# A helical minibinder against a Galerucinae aralkylamine N-acetyltransferase

The binder covers a surface of aralkylamine N-acetyltransferase from Galerucinae that centres on an acidic helix and the proline-containing loop after it, with lysine-bearing segments nearby. Two helices of the 72-residue minibinder supply the contacts. Every structure and binding outcome here comes from computation, and none from experiment.

Target sequence: MTSPTEKSYKIRDATKADRDAIVEFLRISFFRDEPLNAFLELVTEENPTCETLEEFTVGHIPNGINLVAIHNDQIVGLILSTPLEKVQEEQYDCKNEKYNKLVRLLDYAAKHADPFVIYPSSTKGISVQVISVRKDFTGRGLAVELLQKTCDLAQQQGYDFVEIACTSLYSAKLSEKLNFDLKYSLKYTDYKENGEIVFKPESPHTTLNVYLKKL

Starting binder sequence: MKLKLNDREWEQLESIEEDAARARKRINAAPGNALDDKDREVVLAYILNIFFNARQMAKSLQRRAAELEAAQ

Computed backbone of the complex, before any changes:
């Protein structure tokens, strides 16, 4: 058993001052390891930065609910989430076609599991964009703790629901563990543009699953 | 009974100022007054994040102003 002081962490709100550290954490974790990012090769070891992906992932901070787990002044886990409202501004031109493919998939899923149709009295929600834990801190319940705290804060702040579009088996299992309700499931092989399959992420990631939890 | 920015709203304003500074720095570093496509996309992302933060800040102020009026 590890000693409490060797592997302990403290969870706190992310602030604007954390933005660069969050981006650096994501460059070596979520941006490489998330199944769709990995498939699209938005970042690679040889080209480890994608400023478009970075800005659209962290640019909402401080809005929504954003938490970092800190050990020895380093981020060892995080959860990033954005406010989601009934009327959305249109997404605008991006010349990064790999990123645009991701956005189109997420928009497609959102239309099939629109939380404002499912919960018609709701006016605002929290959409979880990233949950990531550094490998040496896995297996300790940190991801569960981050998601649970996000749900608690969302309820406290008057959000009506929490949404997660789970691209991986692992995030789907996490959502199930915290009693989220599966509302839409899409096999990647069923998602086609111009008659062609767009995403073929590595095993075991075969489906995009949209989970919701009413608060 | 004056409405002052709260800590979240100050952070929103600081984020706007930082993104504007980053956009200006990228534009000023472009050789020959020409942004290439990659730099153009990054500057656009900063601009979109500025608009997002400004809207969220405005909503926060509107909500708190309404709460203050209701408490009277």
């Amino acid at each position: 058993m590890t000693s409490p002081t060797e592997k302990s962490y403290k969870i706190r709100d992310a602030t604007k001052a954390d933005r660069d550290a969050i981006v650096e954490f994501l460059r070596i974790s979520f941006f490489r390891d998330e199944p769709l990012n990995a498939f699209l090769e938005l970042v690679t070891e040889e080209n480890p930065t994608c400023e478009t992906l970075e800005e659209f992932t962290v640019g909402h901070i401080p809005n929504g609910i954003n938490l970092v787990a800190i050990h020895n002044d380093q981020i060892v886990g995080l959860i990033l989430s954005t406010p989601l409202e009934k009327v959305q501004e249109e997404q605008y031109d991006c010349k990064n076609e790999k990123y645009n493919k991701l956005v189109r998939l997420l928009d497609y899923a959102a239309k099939h599991a629109d939380p404002f149709v499912i919960y018609p009295s709701s006016t605002k929600g929290i959409s979880v964009q990233v949950i990531s834990v550094r490998k040496d801190f896995t297996g300790r319940g940190l991801a569960v703790e981050l998601l649970q705290k996000t749900c608690d804060l969302a309820q406290q702040q008057g959000y009506d629901f929490v949404e997660i579009a789970c691209t991986s088996l692992y995030s789907a299992k996490l959502s199930e563990k915290l009693n989220f309700d599966l509302k839409y499931s899409l096999k990647y092989t069923d998602y086609k543009e111009n008659g062609e399959i767009v995403f073929k992420p590595e095993s075991p990631h075969t489906t995009l699953n949209v989970y919701l939890k009413k608060l | 009974m004056k409405l002052k920015l709260n800590d979240r709203e100050w952070e929103q304003l600081e984020s706007i100022e930082e993104d504007a500074a980053r956009a200006r720095k990228r534009i000023n570093a472009a050789p020959g007054n020409a942004l290439d496509d990659k730099d153009r996309e990054v500057v656009l992302a900063y601009i979109l994040n500025i608009f997002f933060n400004a809207r969220q800040m405005a909503k926060s102020l509107q909500r708190r102003a309404a709460e203050l009026e209701a408490a009277q």

Each design is compared with the template, meaning the best binder up to that point. All mutations are in the binder.

## The surfaces around target Pro62 and Glu85

Design 1 is p.Glu11Trp, in the first helix. Binder Glu11 rests against target Thr15 and Pro62 and hydrogen-bonds to the backbone of Lys16. Grafting p.Glu11Trp onto the starting binder greatly improves its predicted grip, and this design becomes the template.

Trp11 gives up the hydrogen bond but lies across target Thr15, Lys16, Ile61 and Pro62. The broad indole probably covers the nonpolar parts of this patch better than a carboxylate can. Neighbouring contacts also shift, with binder Glu14 gaining a salt bridge to target Lys16 and binder Asp19 losing one to target Arg19.

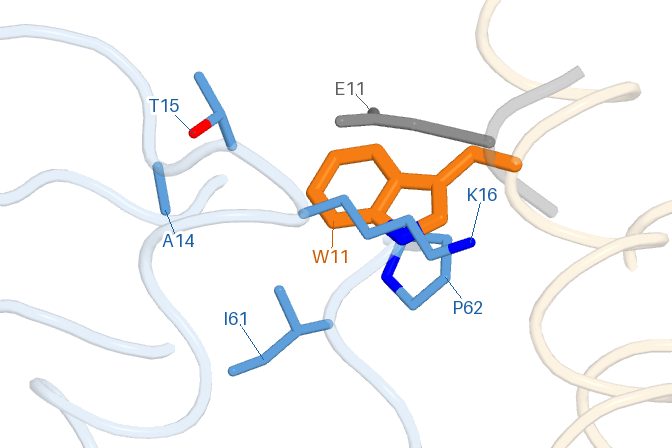
Close-up of p.Glu11Trp, with the old side chain gray, the new one orange, and target Ala14, Thr15, Lys16, Ile61 and Pro62 blue. The close-ups each come from a single predicted structure, whose polar contacts are dashed; some don't hold up in repeat predictions, and the text doesn't count them.

Design 2, p.Lys59Glu, reverses a charge in the second helix, where binder Lys59 lies against target Glu85 and forms a salt bridge with it. The variant's affinity is estimated to be far lower than the template's, so lysine stays. No reliable bound arrangement emerges, plausibly because an attractive pair has become two repelling carboxylates.

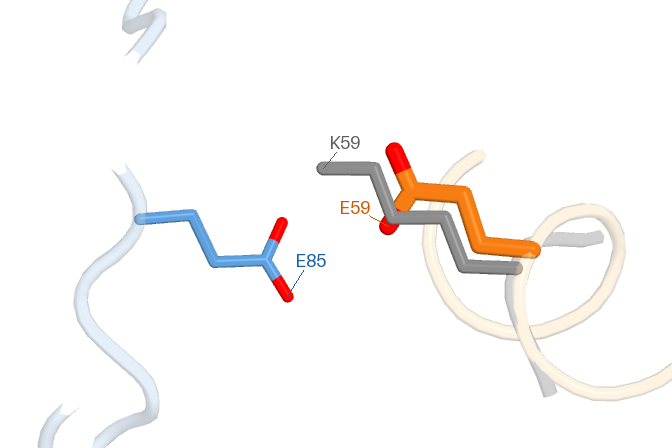
The p.Lys59Glu variant laid onto the template's pose, beside target Glu85.

Design 3 is p.Ser15Ala, at a first-helix serine that only grazes target Pro62. Predicted affinity stays about the same, and the template is unchanged. Alanine makes equally faint contact with the proline, suggesting that the hydroxyl contributes little.

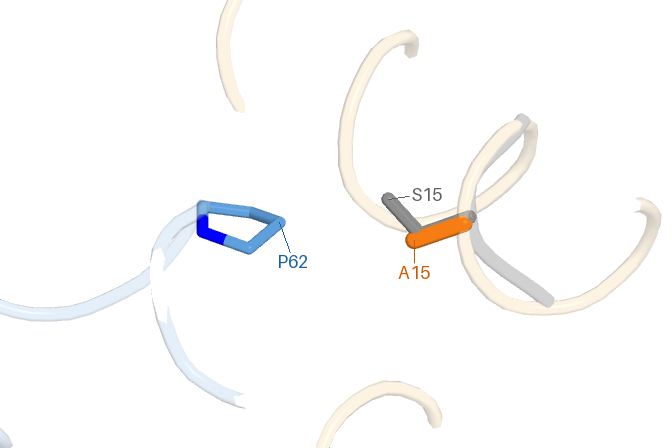
The p.Ser15Ala site with target Pro62.

## Along the target's acidic helix and nearby loops

Design 4 is p.Arg22Glu. In the template, binder Arg22 sits on the first helix close to another positive charge, target Arg19. For p.Arg22Glu, modelled binding is much lower, and the mutation is dropped.

The variant cannot be placed on the target with confidence, so its contacts offer no explanation. However, Arg22 pairs with target Asp20 and Glu55 in the starting complex, and a glutamate may be repelled by these acids more than it is attracted to target Arg19.

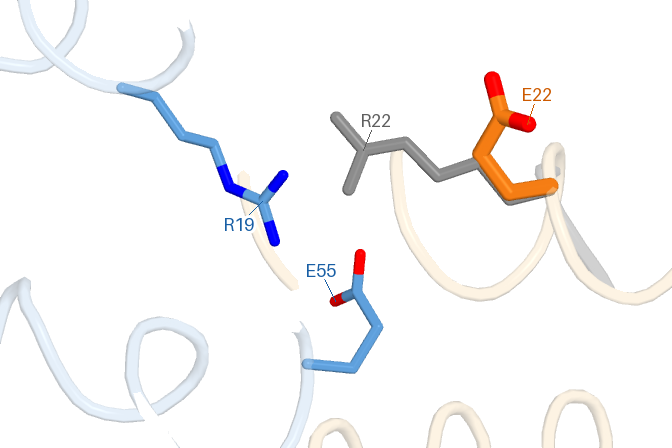
The p.Arg22Glu variant overlaid on the template's pose, with target Arg19 and Glu55.

Design 5, p.Leu44Ser, shrinks a second-helix leucine that leans on target Asp93. With serine tried here, binding holds roughly steady, per model, and the template keeps leucine. Ser44 just brushes target Tyr92, so the leucine's contact with this loop appears dispensable.

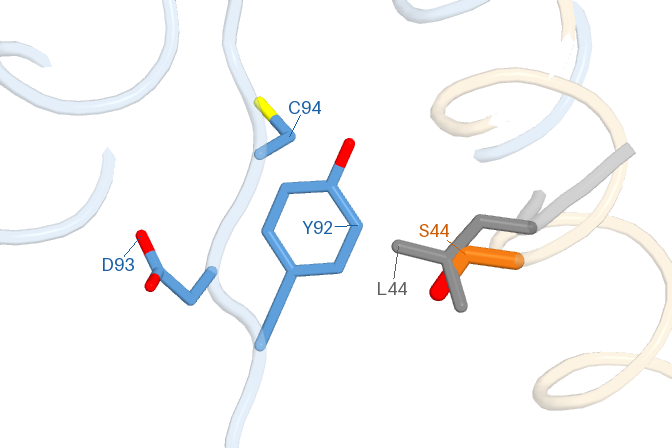
The p.Leu44Ser site beside target Tyr92, Asp93 and Cys94.

Design 6 is p.Asn53Leu, in the second helix. Binder Asn53 hydrogen-bonds to the backbone of target Gly59 and to target Asn63. Once p.Asn53Leu is in the sequence, affinity is expected to be far lower, so asparagine is retained.

The prediction yields no trustworthy complex. Leucine is close to asparagine in size, but its side chain cannot hydrogen-bond, which probably leaves polar groups on the target without a partner.

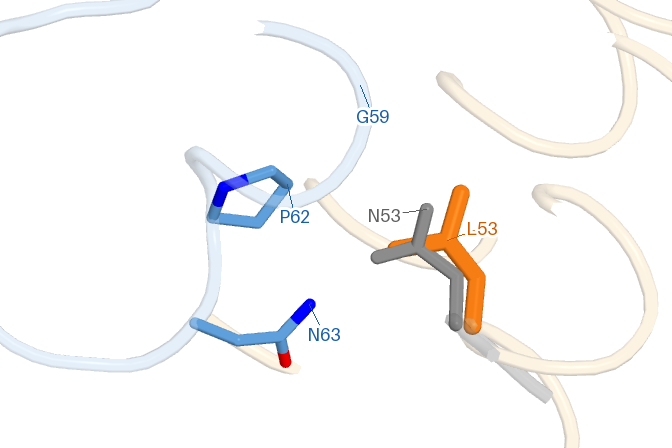
The p.Asn53Leu variant placed on the template's pose, with target Gly59, Pro62 and Asn63.

## The target's Lys95 loop and Pro62 patch

Design 7, p.Glu41Asp, shortens a second-helix side chain by one methylene. Binder Glu41 contacts target Cys94, Lys95 and Asn96 and hydrogen-bonds to the backbone of the latter two. Grafting p.Glu41Asp onto the template tightens its computed grip by a large margin, and the mutation is carried forward.

Asp41 keeps those hydrogen bonds and now nestles against target Thr52 as well as Cys94 and Lys95. Elsewhere, binder Arg22 gains a salt bridge to target Glu55. The shorter, less flexible side chain may hold the same backbone groups at a lower entropic cost while letting the helix sit closer.

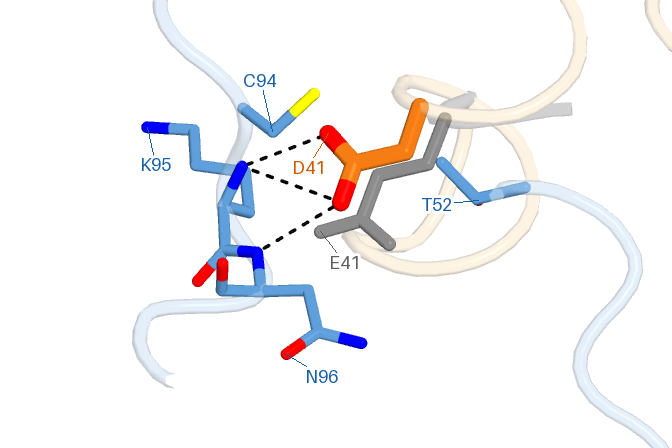
The p.Glu41Asp site among target Thr52, Cys94, Lys95 and Asn96.

Design 8 is p.Trp11Asp, replacing the indole that spans target Thr15, Lys16, Ile61 and Pro62. This variant's affinity is estimated to be lower than the template's, and tryptophan remains.

Asp11 reaches only Pro62, and the salt bridge between binder Glu14 and target Lys16 disappears. Both acids seen at position 11 rank below tryptophan, which supports the idea that this patch rewards broad nonpolar coverage.

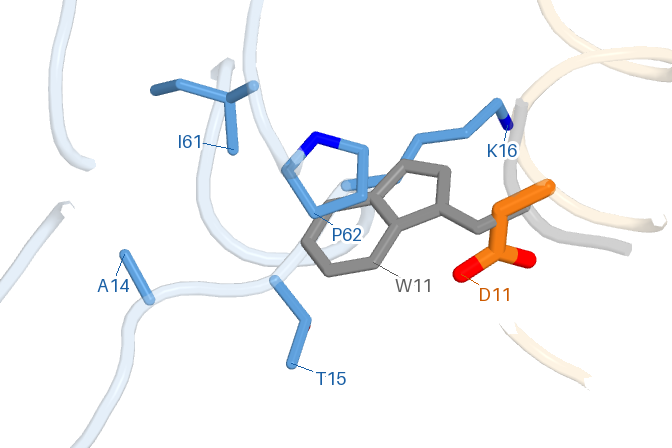
The p.Trp11Asp site facing target Ala14, Thr15, Lys16, Ile61 and Pro62.

## Around target Glu51 and Tyr92

Design 9 combines p.Gln12Ile/p.Asp37Glu/p.Val42Gln. Binder Gln12, on the first helix, touches target Pro62 and hydrogen-bonds to Asn63. On the second helix, Asp37 meets target Lys95 and Val42 meets target Glu51. Predicted affinity goes down sharply, and none of these mutations is kept.

Ile12 touches Pro62 and Asn63 without the hydrogen bond, and Glu37 still rests on Lys95. Gln42 keeps the Glu51 contact and adds hydrogen bonds to target Thr52, including its backbone. The lost Asn63 bond or the longer polar residue at position 42 could be responsible, but their effects cannot be separated here.

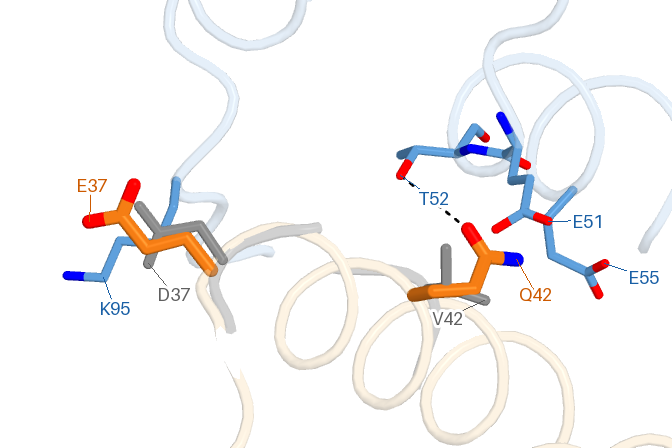
Close-up of p.Val42Gln and p.Asp37Glu with target Glu51, Thr52, Glu55 and Lys95.

Design 10 is p.Phe51Lys, at a second-helix phenylalanine with no lasting target contact. For p.Phe51Lys, computed binding is about steady, so the template stands.

Lys51 forms a salt bridge with target Glu90. Meanwhile, binder Glu14 loses its bridge to target Lys16, and binder Arg40 comes near the like charge of target Lys95. These changes may cancel, or the new ion pair may be worth little in competition with water.

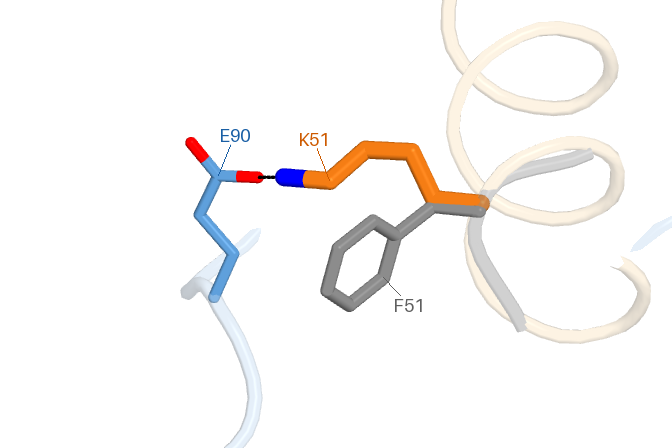
The p.Phe51Lys site with target Glu90.

Design 11 combines p.Arg40Tyr/p.Tyr46Trp/p.Phe51Lys, all in the second helix. Binder Arg40 hydrogen-bonds to the backbone of target Asp93 and lies against Lys95. Binder Tyr46 rests on target Glu55, while binder Phe51 has no regular partner. With this set tried, binding rises, per model, and all three mutations enter the template.

Tyr40 lies against Lys95 without bringing a positive charge to it, Trp46 adds a hydrogen bond to Glu55, and Lys51 hydrogen-bonds to target Tyr92. Binder Arg55 gains a salt bridge to target Glu85, while binder Arg22 loses its bridge to target Glu55. Since p.Phe51Lys alone is neutral, the gain probably involves one or both aromatic mutations, perhaps together with the lysine.

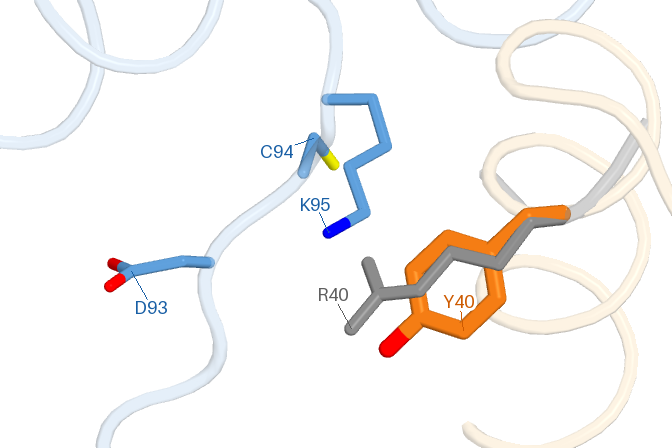
The p.Arg40Tyr site beside target Asp93, Cys94 and Lys95.

Design 12 is p.Val42Glu, at the binder valine that contacts target Glu51. Once p.Val42Glu is in the sequence, affinity is predicted to be lower, and valine stays.

Glu42 still touches Glu51 but places a negative charge next to it, so repulsion is the likely cost. Both designs with a longer polar residue here fare worse, although the glutamine comes with other mutations.

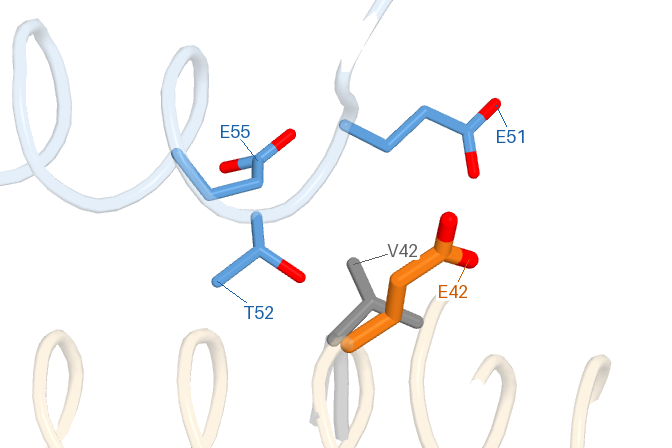
The p.Val42Glu site facing target Glu51, Thr52 and Glu55.

## Contacts with target Asn63 and Lys95

Design 13 is p.Gln12Thr, at the binder glutamine that touches target Pro62 and hydrogen-bonds to Asn63. Grafting it onto the template leaves the modelled grip essentially unchanged, and it is not adopted.

Thr12 loses the proline contact but preserves the bond to Asn63. That bond may matter more than side-chain length, a reading consistent with the isoleucine in design 9, though not proved by it.

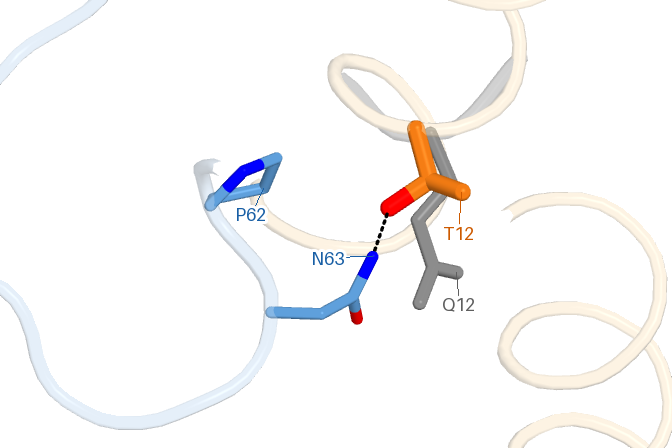
The p.Gln12Thr site with target Pro62 and Asn63.

Design 14, p.Asp37Trp, replaces the binder aspartate lying against target Lys95. Its affinity is estimated to be close to that of the template, which keeps aspartate. Trp37 touches the same lysine and finds no new partner, suggesting that neither charge nor bulk is decisive here.

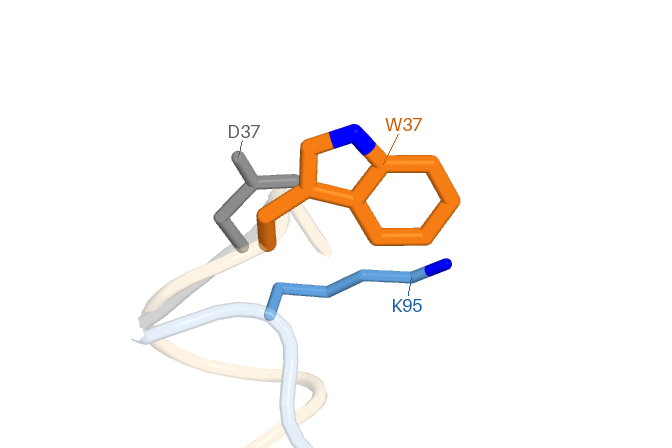
The p.Asp37Trp site next to target Lys95.

Design 15, p.Tyr40Trp, enlarges the binder ring that rests on target Lys95. Predicted affinity stays about the same, and tyrosine is retained. Trp40 makes the same contact, so either ring seems sufficient to cover the lysine.

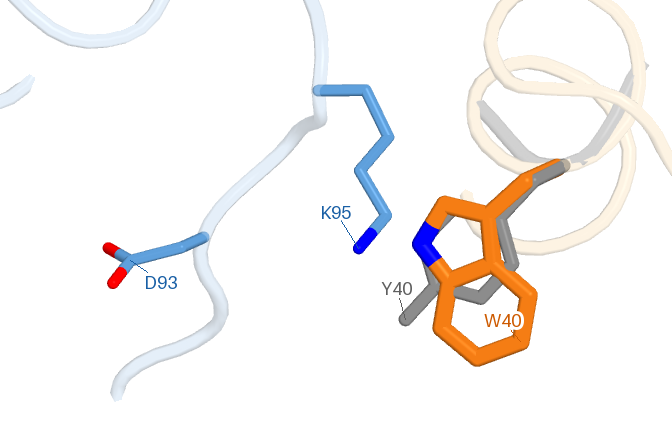
The p.Tyr40Trp site with target Asp93 and Lys95.

## The whole interface

The best binder overall is design 11, which carries p.Glu11Trp/p.Arg40Tyr/p.Glu41Asp/p.Tyr46Trp/p.Phe51Lys relative to the start. It ranks far above the starting binder, and its interface is predicted with confidence.

Final binder sequence: MKLKLNDREWWQLESIEEDAARARKRINAAPGNALDDKDYDVVLAWILNIKFNARQMAKSLQRRAAELEAAQ

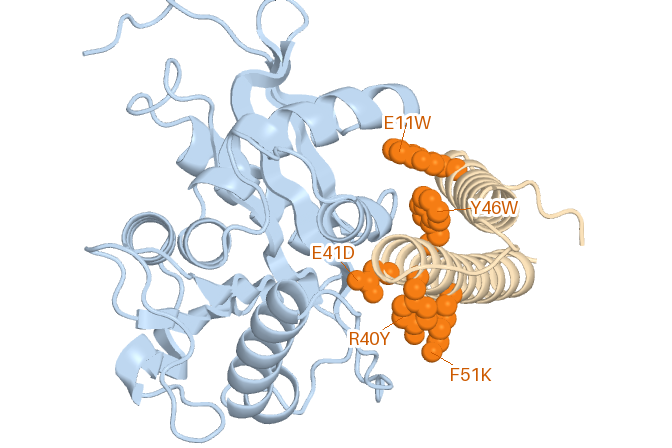
The whole final complex, with the target pale blue, the binder pale orange and the side chains that differ from the start as orange spheres.

The predictions favor a large aromatic at binder position 11, covering target Thr15, Lys16, Ile61 and Pro62, and a short carboxylate at position 41, holding the backbone of target Lys95 and Asn96. They also favor keeping binder Asn53 for target Gly59 and Asn63, Lys59 for target Glu85, and probably a hydrogen-bonding residue at position 12. Binder Tyr40, Trp46 and Lys51 are supported as a set. Binder Ala45, Leu48 and Phe52 provide nonpolar contacts around target Phe56 and His60, though no design tests them.

Binder positions 15, 37 and 44 tolerate the single mutations tried, and position 40 accepts either tyrosine or tryptophan. The predictions disfavor leucine in place of Asn53, and acidic side chains at binder positions 11, 22, 42 and 59, the last three of which lie near the target's own carboxylates.